The starting design is an antibody Fv set against a mostly helical surface of a BlaI/MecI/CopY family transcriptional regulator from an Omnitrophica bacterium. All structures and binding outcomes described here are computed predictions, and none has been measured.

Target sequence: MDRGAVLARRASKIPTELELEILKILWRDGKSTVRHVRDELALTRDLAHTTVITTMKVMIEKGYLERSKEEKKFLYSPTLPREEVEGKVVGDVVGRVFDGSPLALMLNILDQAEIQKSDLDNLREYIEQKSQEVGE

Starting design: VH: DVKLVESGGGLVKLGGSLKLSCAASGFTFDESGMSWVRQTPEKRLELVATIRPHGGVTYHPDTMKGRFTISRDNAKNTLYLQMSSLKSEDTALYYCARYDVEDGKLKFYWGQGTTLTVSS VL: DVVMTQTPLSLPVSLGDPASISCRSSQSRFSSNGNRVVHWYLQKPGQSPKLLIYKTSDRASGVPDKFSGSGSGTDFTLKISRVEAEDQGVYFCSQLSQNDLTFGGGTKLEIK

Structure prediction before any mutation:
């Protein structure tokens, strides 16, 4: 079996880095033209014009985007809310890197991140609330 | 040519409110992103707020949230900044800025600014 | 979020000499930094800021080729090949990160 073909078959259903950046623009700005997305990406990344168009076409085929026609323009919008995509990305990382353990991911983040005490206090409160709900 | 003319600045007491305006001409206003940027007396530049061409999406840095609101009237080619709960650190020169990308080139034009002074 | 640090804060230069200004962005361990860009502005005395360089190395319209930008990752540089009196002012770098536009603290360039 070709190793390239094996990697292609194992490709995740999560968006690529560029696809996520495109989704972030559309979640922020609402449905938009290809031109708008391209122009926004140019402010943060140096990308060829044709790369953006090609990527958005692939995103329609993958089901991440849908297209509509309004006032003689094609407008693109995400098919999934941001939270759902975020959950899929987290699930993929937990499964592939942390052997299916969400706790391992959380501990890794706590050990390595510069976390403010206020954030830790908020997290402690949230954990206590969830612990009480489970105990019921 | 692009022209941005800010107005509405002045002297305001602590805790007061003020609304800035920016009259825009020389470009397609409803297709351009717009921002308010301020320059403190120490000459530091700080983003205050950004609004997208479609008018429904705004951005405020965490330090400005809850006190300042950007808005636009595309029919009047006018950008606004509503400011409330003003503090002495809000004393600055406030610039209206056109934020846009045309043909892959960034356009970031600034007006001459309007001065806000917050007094105790 | 992103913090932009410029060095030097003050840059006295002899007429005709080259000048170089550095801009460094902060990063979170969890931030993506691939293919990031920096924009440069010049504020001449008594004037509003004006775009000089965008996307790290592209000159804005009407900007002479003595200005050049470079860098990648977190470290960016603006170079002026020969400083003239009209180049005096405060130079700012900036970076768009997600929805936030962050400016460096500025570098004041003066002819000594």
């Amino acid at each position: 079996m070709d190793r390239g073909a094996v990697l292609a078959r194992r490709a995740s259903k999560i968006p690529t880095e560029l696809e996520l950046e495109i989704l972030k623009i559309l979640w922020r700005d609402g449905k938009s033209t290809v031109r708008h997305v391209r122009d926004e990406l140019a402010l943060t990344r140096d990308l060829a014009h044709t790369t953006v168009i090609t990527t958005m076409k692939v995103m329609i085929e993958k089901g991440y985007l849908e297209r509509s026609k309004e006032e003689k323009k094609f407008l693109y919008s995400p098919t999934l809310p941001r939270e759902e995509v975020e959950g899929k990305v987290v699930g993929d990382v937990v499964g592939r890197v942390f052997d299916g353990s969400p706790l391992a991911l959380m501990l890794n983040i706590l050990d390595q991140a510069e976390i403010q005490k206020s954030d830790l206090d908020n997290l402690r409160e949230y954990i206590e609330q969830k612990s009480q709900e489970v105990g019921e | 040519d692009v022209k941005l003319v800010e107005s509405g600045g002045g002297l305001v007491k602590l805790g007061g409110s003020l609304k800035l305006s920016c009259a825009a001409s020389g470009f397609t206003f409803d297709e351009s992103g717009m921002s308010w940027v301020r320059q403190t007396p120490e000459k530091r530049l700080e983003l205050v707020a950004t609004i997208r061409p479609h008018g429904g999406v705004t951005y405020h840095p965490d330090t400005m949230k809850g006190r300042f609101t950007i808005s636009r009237d595309n029919a009047k080619n006018t950008l606004y900044l509503q400011m409330s709960s003003l503090k002495s650190e809000d004393t600055a020169l406030y610039y209206c800025a056109r934020y846009d990308v045309e043909d892959g080139k960034l356009k970031f034009y600034w007006g001459q600014g309007t001065t806000l002074t917050v007094s105790s | 979020d992103v913090v932009m640090t410029q060095t030097p804060l003050s840059l006295p230069v002899s007429l005709g000499d080259p000048a170089s200004i550095s801009c460094r962005s902060s990063q979170s361990r969890f931030s993506s930094n691939g293919n990031r860009v920096v924009h440069w502005y010049l504020q001449k005395p008594g004037q509003s800021p004006k775009l000089l360089i965008y996307k790290t190395s592209d000159r804005a319209s009407g900007v002479p080729d003595k200005f050049s930008g470079s860098g990648s990752g977190t470290d960016f540089t603006l170079k002026i090949s020969r400083v003239e009196a009209e180049d005096q002012g405060v130079y700012f770098c900036s970076q768009l990160s997600q929805n936030d536009l962050t400016f460096g603290g500025g570098t004041k360039l003066e002819i000594k």

Numbering is sequential along each chain. Binder residues are marked VH or VL, and unmarked residues belong to the target.

Target Leu43 is surrounded by VH Tyr99, VH Val101, VH Leu106 and VL Leu96, while VL His39 hydrogen-bonds to its backbone. CDR-H2 meets the charged residues Arg28, Asp29 and Glu40, and CDR-L1 reaches Glu17, Thr44, Gln112 and Ala113. Each mutant is made from, and compared with, the best design so far, called the reference.

## VL S32R

VL Ser32 in CDR-L1 hydrogen-bonds to Glu17. Its replacement by arginine is a predicted loss for binding. The mutant cannot be placed reliably on the target; although arginine complements the charge of glutamate, it may be too long for a site that serine already reaches.

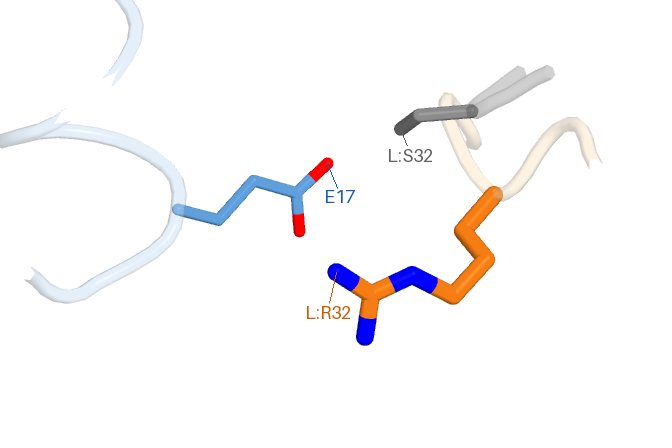
VL S32R beside Glu17, with the old side chain in gray, the new one in orange and target residues in blue. The close-ups each come from a single predicted structure, whose polar contacts are dashed; the text goes by what most predictions agree on, which may be fewer bonds.

## VL K55N

VL Lys55 in CDR-L2 rests against Ala42. Compared with the reference, K55N is computed to bind more weakly. No dependable pose emerges, and the short, polar asparagine may lack the reach of lysine's hydrocarbon stem.

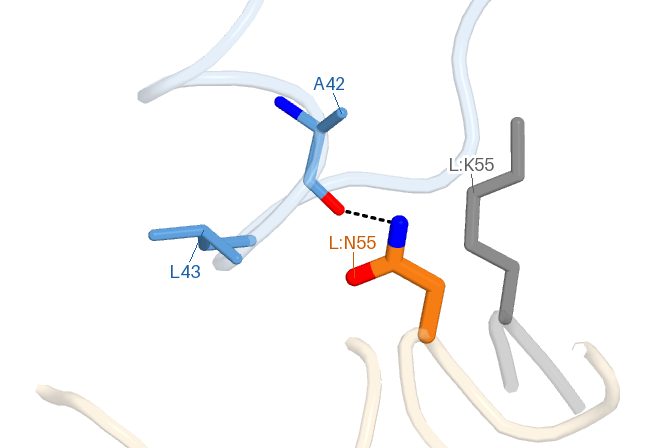
VL K55N near Ala42 and Leu43.

## VH R52I and V57M

In CDR-H2, VH Arg52 forms salt bridges with Asp29 and Glu40 while lying against the like-charged Arg28, which VH Val57 also touches. With R52I and V57M, the modelled complex seems more loosely bound. Its geometry is uncertain. Losing the salt bridges may outweigh any relief of repulsion, although the methionine could also be responsible.

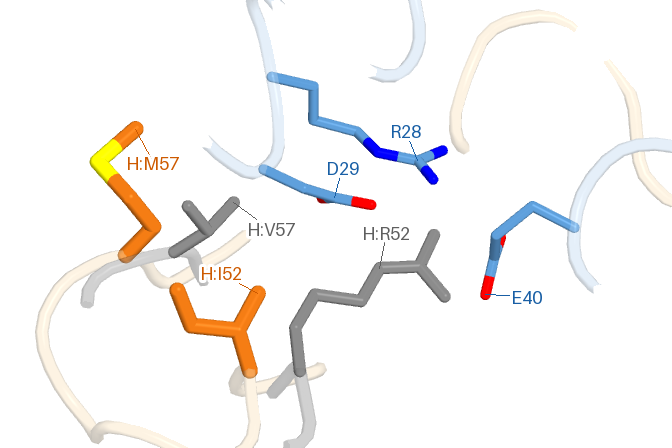
VH R52I and V57M laid onto the reference pose, with Arg28, Asp29 and Glu40.

## VH G55I and V57T

VH Gly55 has no stable target contact, and VH Val57 lies against Arg28. The mutant carrying G55I and V57T is predicted to bind better and is kept as the new reference. VH Ile55 now rests on Asp29, while VH Thr57 preserves the contact with Arg28 and adds a hydrogen bond to its backbone. Both the added surface and a hydroxyl on a valine-sized side chain could help, and their contributions cannot be separated.

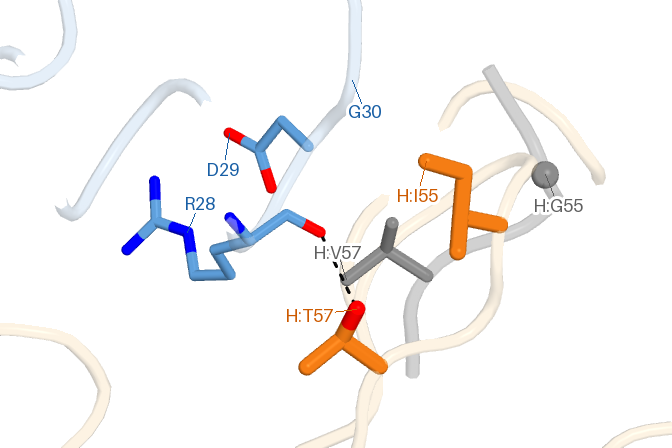
VH G55I and V57T beside Arg28, Asp29 and Gly30.

## VH L106R and VL S97T

VH Leu106 in CDR-H3 presses against Leu43, and VL Ser97 in CDR-L3 only grazes Thr44. Together, L106R and S97T yield a far looser predicted binder. No reliable pose is found. A charge beside the nonpolar Leu43 is a plausible cause, though the VL replacement may contribute.

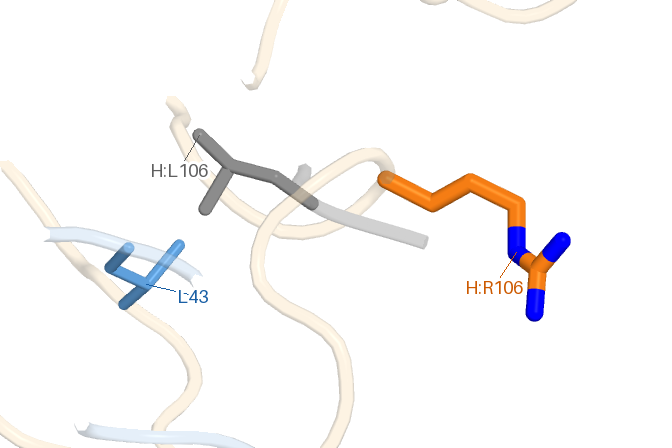
VH L106R laid onto the reference pose beside Leu43.

## VH T57V and VL F30L

VH Thr57 contacts Arg28 and hydrogen-bonds to its backbone, while VL Phe30 lies on Ala113. Combining T57V with F30L is a loss for computed binding. The new contacts are unresolved, but valine lacks the bonding hydroxyl and leucine lacks the broad aromatic face, so either could be at fault.

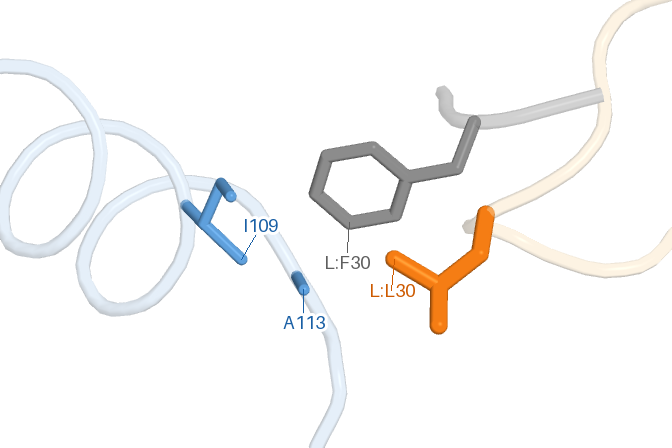
VL F30L near Ile109 and Ala113.

## VL L96T

VL Leu96 in CDR-L3 sits against both Leu43 and Thr44. Relative to the reference, L96T is predicted to be weaker. The mutant has no well-defined placement, and the smaller, more polar threonine probably covers this patch less well.

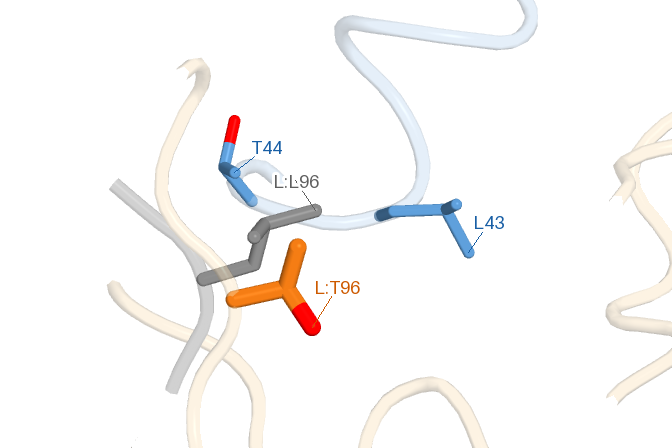
VL L96T beside Leu43 and Thr44.

## VH L106N

VH Leu106, in contact with Leu43, is here replaced alone. With L106N, the modelled complex seems far more loosely bound. Its pose is unreliable. Since asparagine is close to leucine in shape but polar, the result suggests that this position needs a hydrophobic surface, consistent with the earlier arginine mutant.

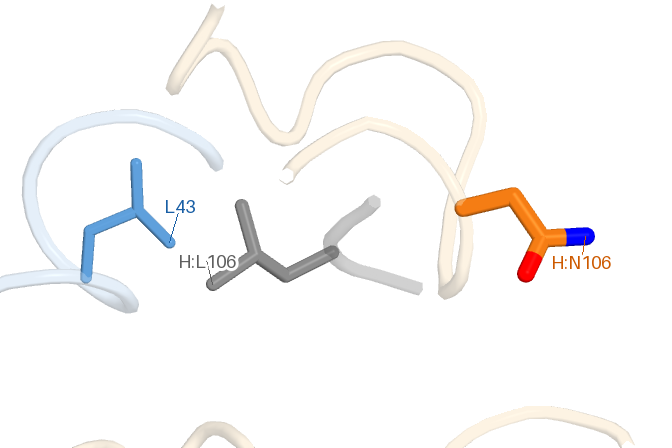
VH L106N laid onto the reference pose beside Leu43.

## VH D103E and VL K55H

In the reference, VH Asp103 forms a salt bridge with Arg35, and VL Lys55 touches Ala42. The mutant with D103E and K55H is expected to bind worse and is dropped. Its contacts cannot be assigned with confidence. The longer glutamate may misalign the salt bridge, or histidine, like asparagine, may substitute poorly for the flexible lysine.

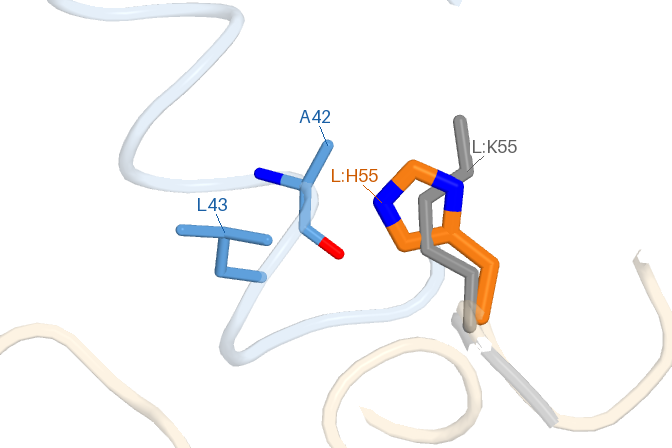
VL K55H laid onto the reference pose near Ala42 and Leu43.

## VL V37K

VL Val37 in CDR-L1 nestles against Leu43, Thr44 and Asp46. V37K yields a binder predicted to be about equivalent to the reference, which is retained. The lysine only brushes Thr44, and the pose shifts. VH Ile55 and VH Thr57 lose their contacts with Asp29 and Arg28, while VH Asp30 pairs with Lys73 and VH Glu31 with both Arg35 and Lys73. These salt bridges may offset the losses.

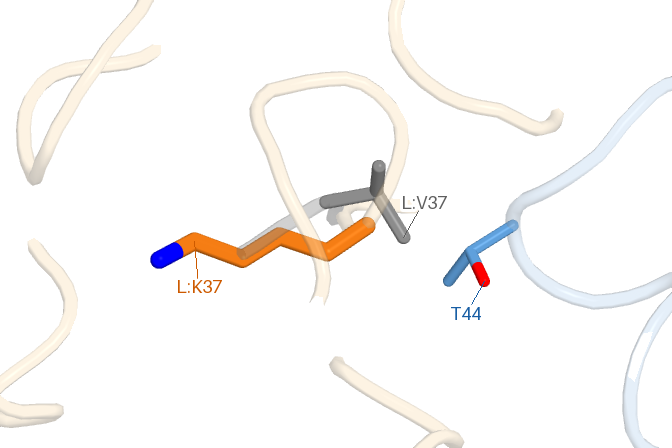
VL V37K beside Thr44, with the earlier binder laid onto the new pose.

## VL R29L

VL Arg29 in CDR-L1 lies along Gln112. R29L is roughly binding-neutral in the prediction and is not carried forward. The leucine finds no lasting partner, and in a shifted pose VL Phe30 leaves Ala113 and VL Gln98 leaves Lys24. Compensation may come from VH Glu31 pairing with Lys73, VL Asn33 meeting Arg45 and VL Lys55 hydrogen-bonding to the backbone of Ala42.

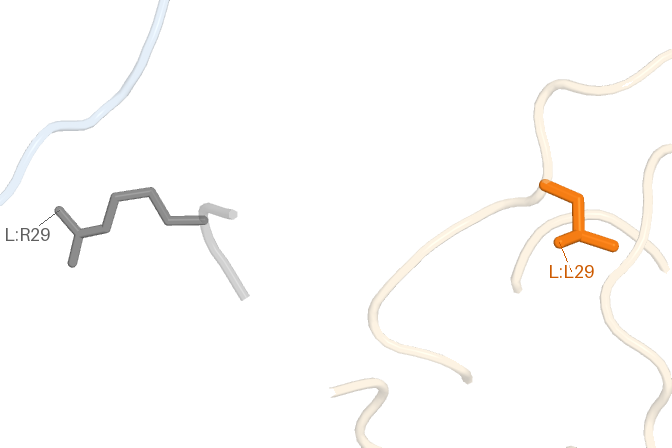
VL R29L, with the earlier binder laid onto the new pose and no target residue near enough to draw.

## VL S32V and L96P

VL Ser32 makes only a marginal contact with Glu17 in this reference, whereas VL Leu96 covers Leu43 and Thr44. Against the reference, S32V with L96P is computed to be weaker. No trustworthy pose results. Proline may remove packing or distort CDR-L3, and valine cannot offer Glu17 a side-chain hydrogen bond.

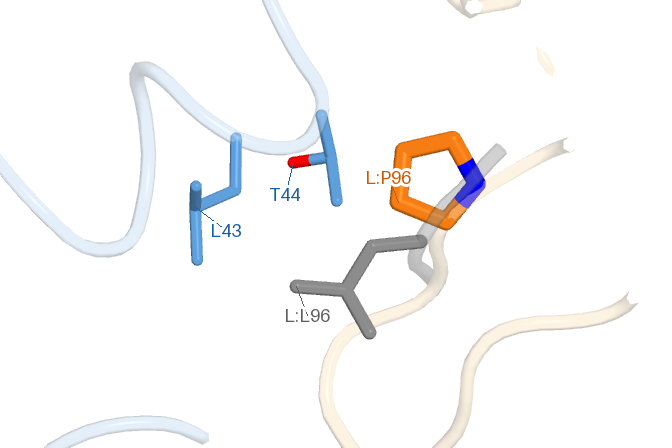
VL L96P beside Leu43 and Thr44.

## VH R52P and I55S

VH Arg52 bridges Asp29 and Glu40 alongside Arg28, and VH Ile55 rests on Asp29. With R52P and I55S, the predicted complex seems more loosely bound. The proline touches Asp29 but cannot form salt bridges, and the serine merely skims Asp29 and Gly30, so either may weaken the hold of CDR-H2. Elsewhere, VH Pro53 meets His36 and VH Tyr99 meets Asp39, but VH Thr57 loses its packing against Arg28 and VH Arg98 approaches the like-charged Arg35.

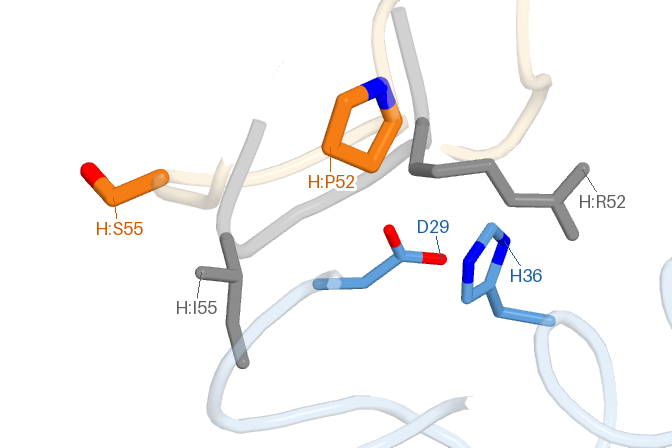
VH R52P and I55S near Asp29 and His36, with the earlier binder laid onto the new pose.

## VL F30A and L96M

VL Phe30 contacts Ala113, and VL Leu96 contacts Leu43 and Thr44. The mutant with F30A and L96M is predicted to bind worse and is set aside. The alanine has no consistent contact, and the methionine retains only Leu43. As the pose shifts, VH Thr57 and VL Arg29 lose their packing, VH Glu31 pairs with Lys73, VH Pro53 meets His36 and VH Asp100 nears the like-charged Asp39. Reduced nonpolar contact at either replaced position could explain the decline.

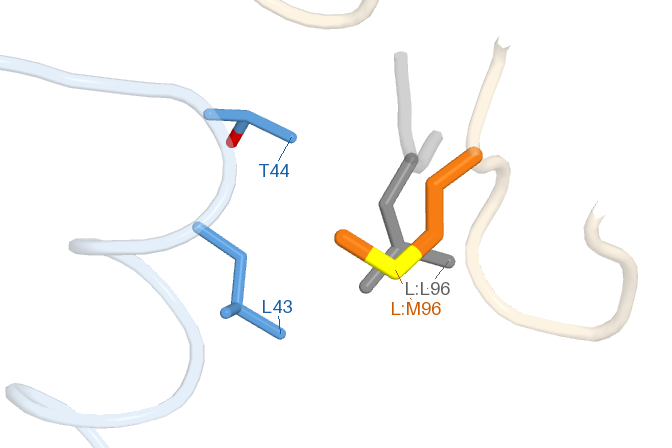
VL L96M beside Leu43 and Thr44.

## VH Y99F

VH Tyr99 in CDR-H3 initially hydrogen-bonds to Glu40 and touches Leu43, but has no persistent target contact in the current reference. Y99F yields a far tighter predicted binder, which becomes the reference. The phenylalanine touches Leu43 only lightly, and VH Asp100 comes near the like-charged Glu40, so the contacts do not explain the gain. One possibility is that removing a poorly paired hydroxyl lowers the cost of burying the ring.

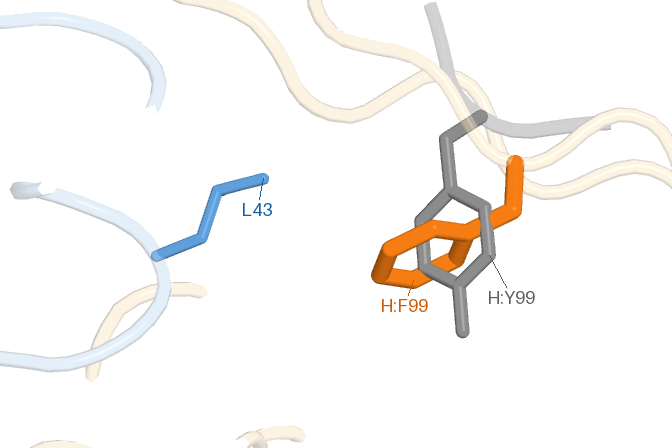
VH Y99F beside Leu43.

## VH G104T and VL R36K

VH Gly104 grazes Arg35 and Asp39, while VL Arg36 makes faint contacts with Glu21, Thr44, Arg45 and Asp46. G104T with R36K is a predicted loss for binding. The threonine touches Ala42 and gains a backbone hydrogen bond with Asp39, the lysine just reaches Thr44, and VH Asp100 no longer crowds Glu40. These mostly favorable changes leave the loss unexplained.

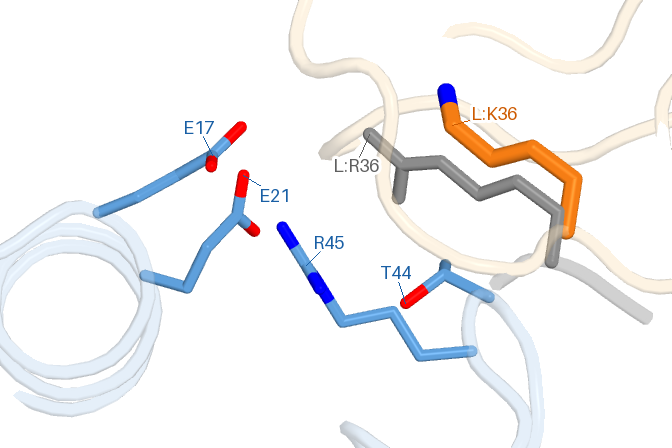
VL R36K near Glu17, Glu21, Thr44 and Arg45.

## The resulting design and the target's preferences

The best design carries VH G55I, V57T and Y99F, with VL unchanged. It is predicted to bind far better than the starting design, although its interface is modelled with only moderate confidence.

Final design: VH: DVKLVESGGGLVKLGGSLKLSCAASGFTFDESGMSWVRQTPEKRLELVATIRPHIGTTYHPDTMKGRFTISRDNAKNTLYLQMSSLKSEDTALYYCARFDVEDGKLKFYWGQGTTLTVSS VL: DVVMTQTPLSLPVSLGDPASISCRSSQSRFSSNGNRVVHWYLQKPGQSPKLLIYKTSDRASGVPDKFSGSGSGTDFTLKISRVEAEDQGVYFCSQLSQNDLTFGGGTKLEIK

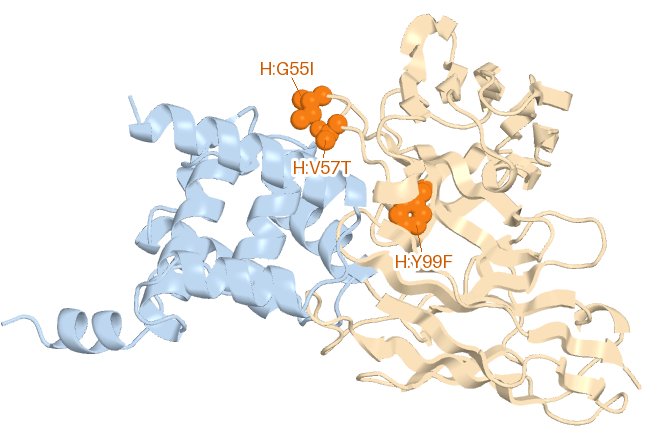
The final complex, with the target in pale blue, the binder in pale orange and the side chains introduced by VH G55I, V57T and Y99F as orange spheres.

The predictions favor a nonpolar enclosure for Leu43 and neighboring Thr44, built from VH Val101, VH Leu106, VL Val37 and VL Leu96. Phenylalanine is strongly preferred to tyrosine at nearby VH 99. At the charged patch, they favor VH Arg52 for its salt bridges to Asp29 and Glu40, together with the pair of VH Ile55 and VH Thr57, which supplies packing and a hydrogen bond to the backbone of Arg28. Around the rim, they favor a small hydrogen-bonding serine at VL 32 and a long lysine at VL 55. Aromatic VL Phe30 and acidic VH Asp103 also appear worth retaining, although they, like VH Arg52, are tested only in double mutants.

The predictions argue most strongly against polar or charged side chains at VH 106, and also against giving up leucine at VL 96. Charge complementarity and added contacts are not sufficient in themselves, since several mutants gain salt bridges or hydrogen bonds without any improvement in predicted binding.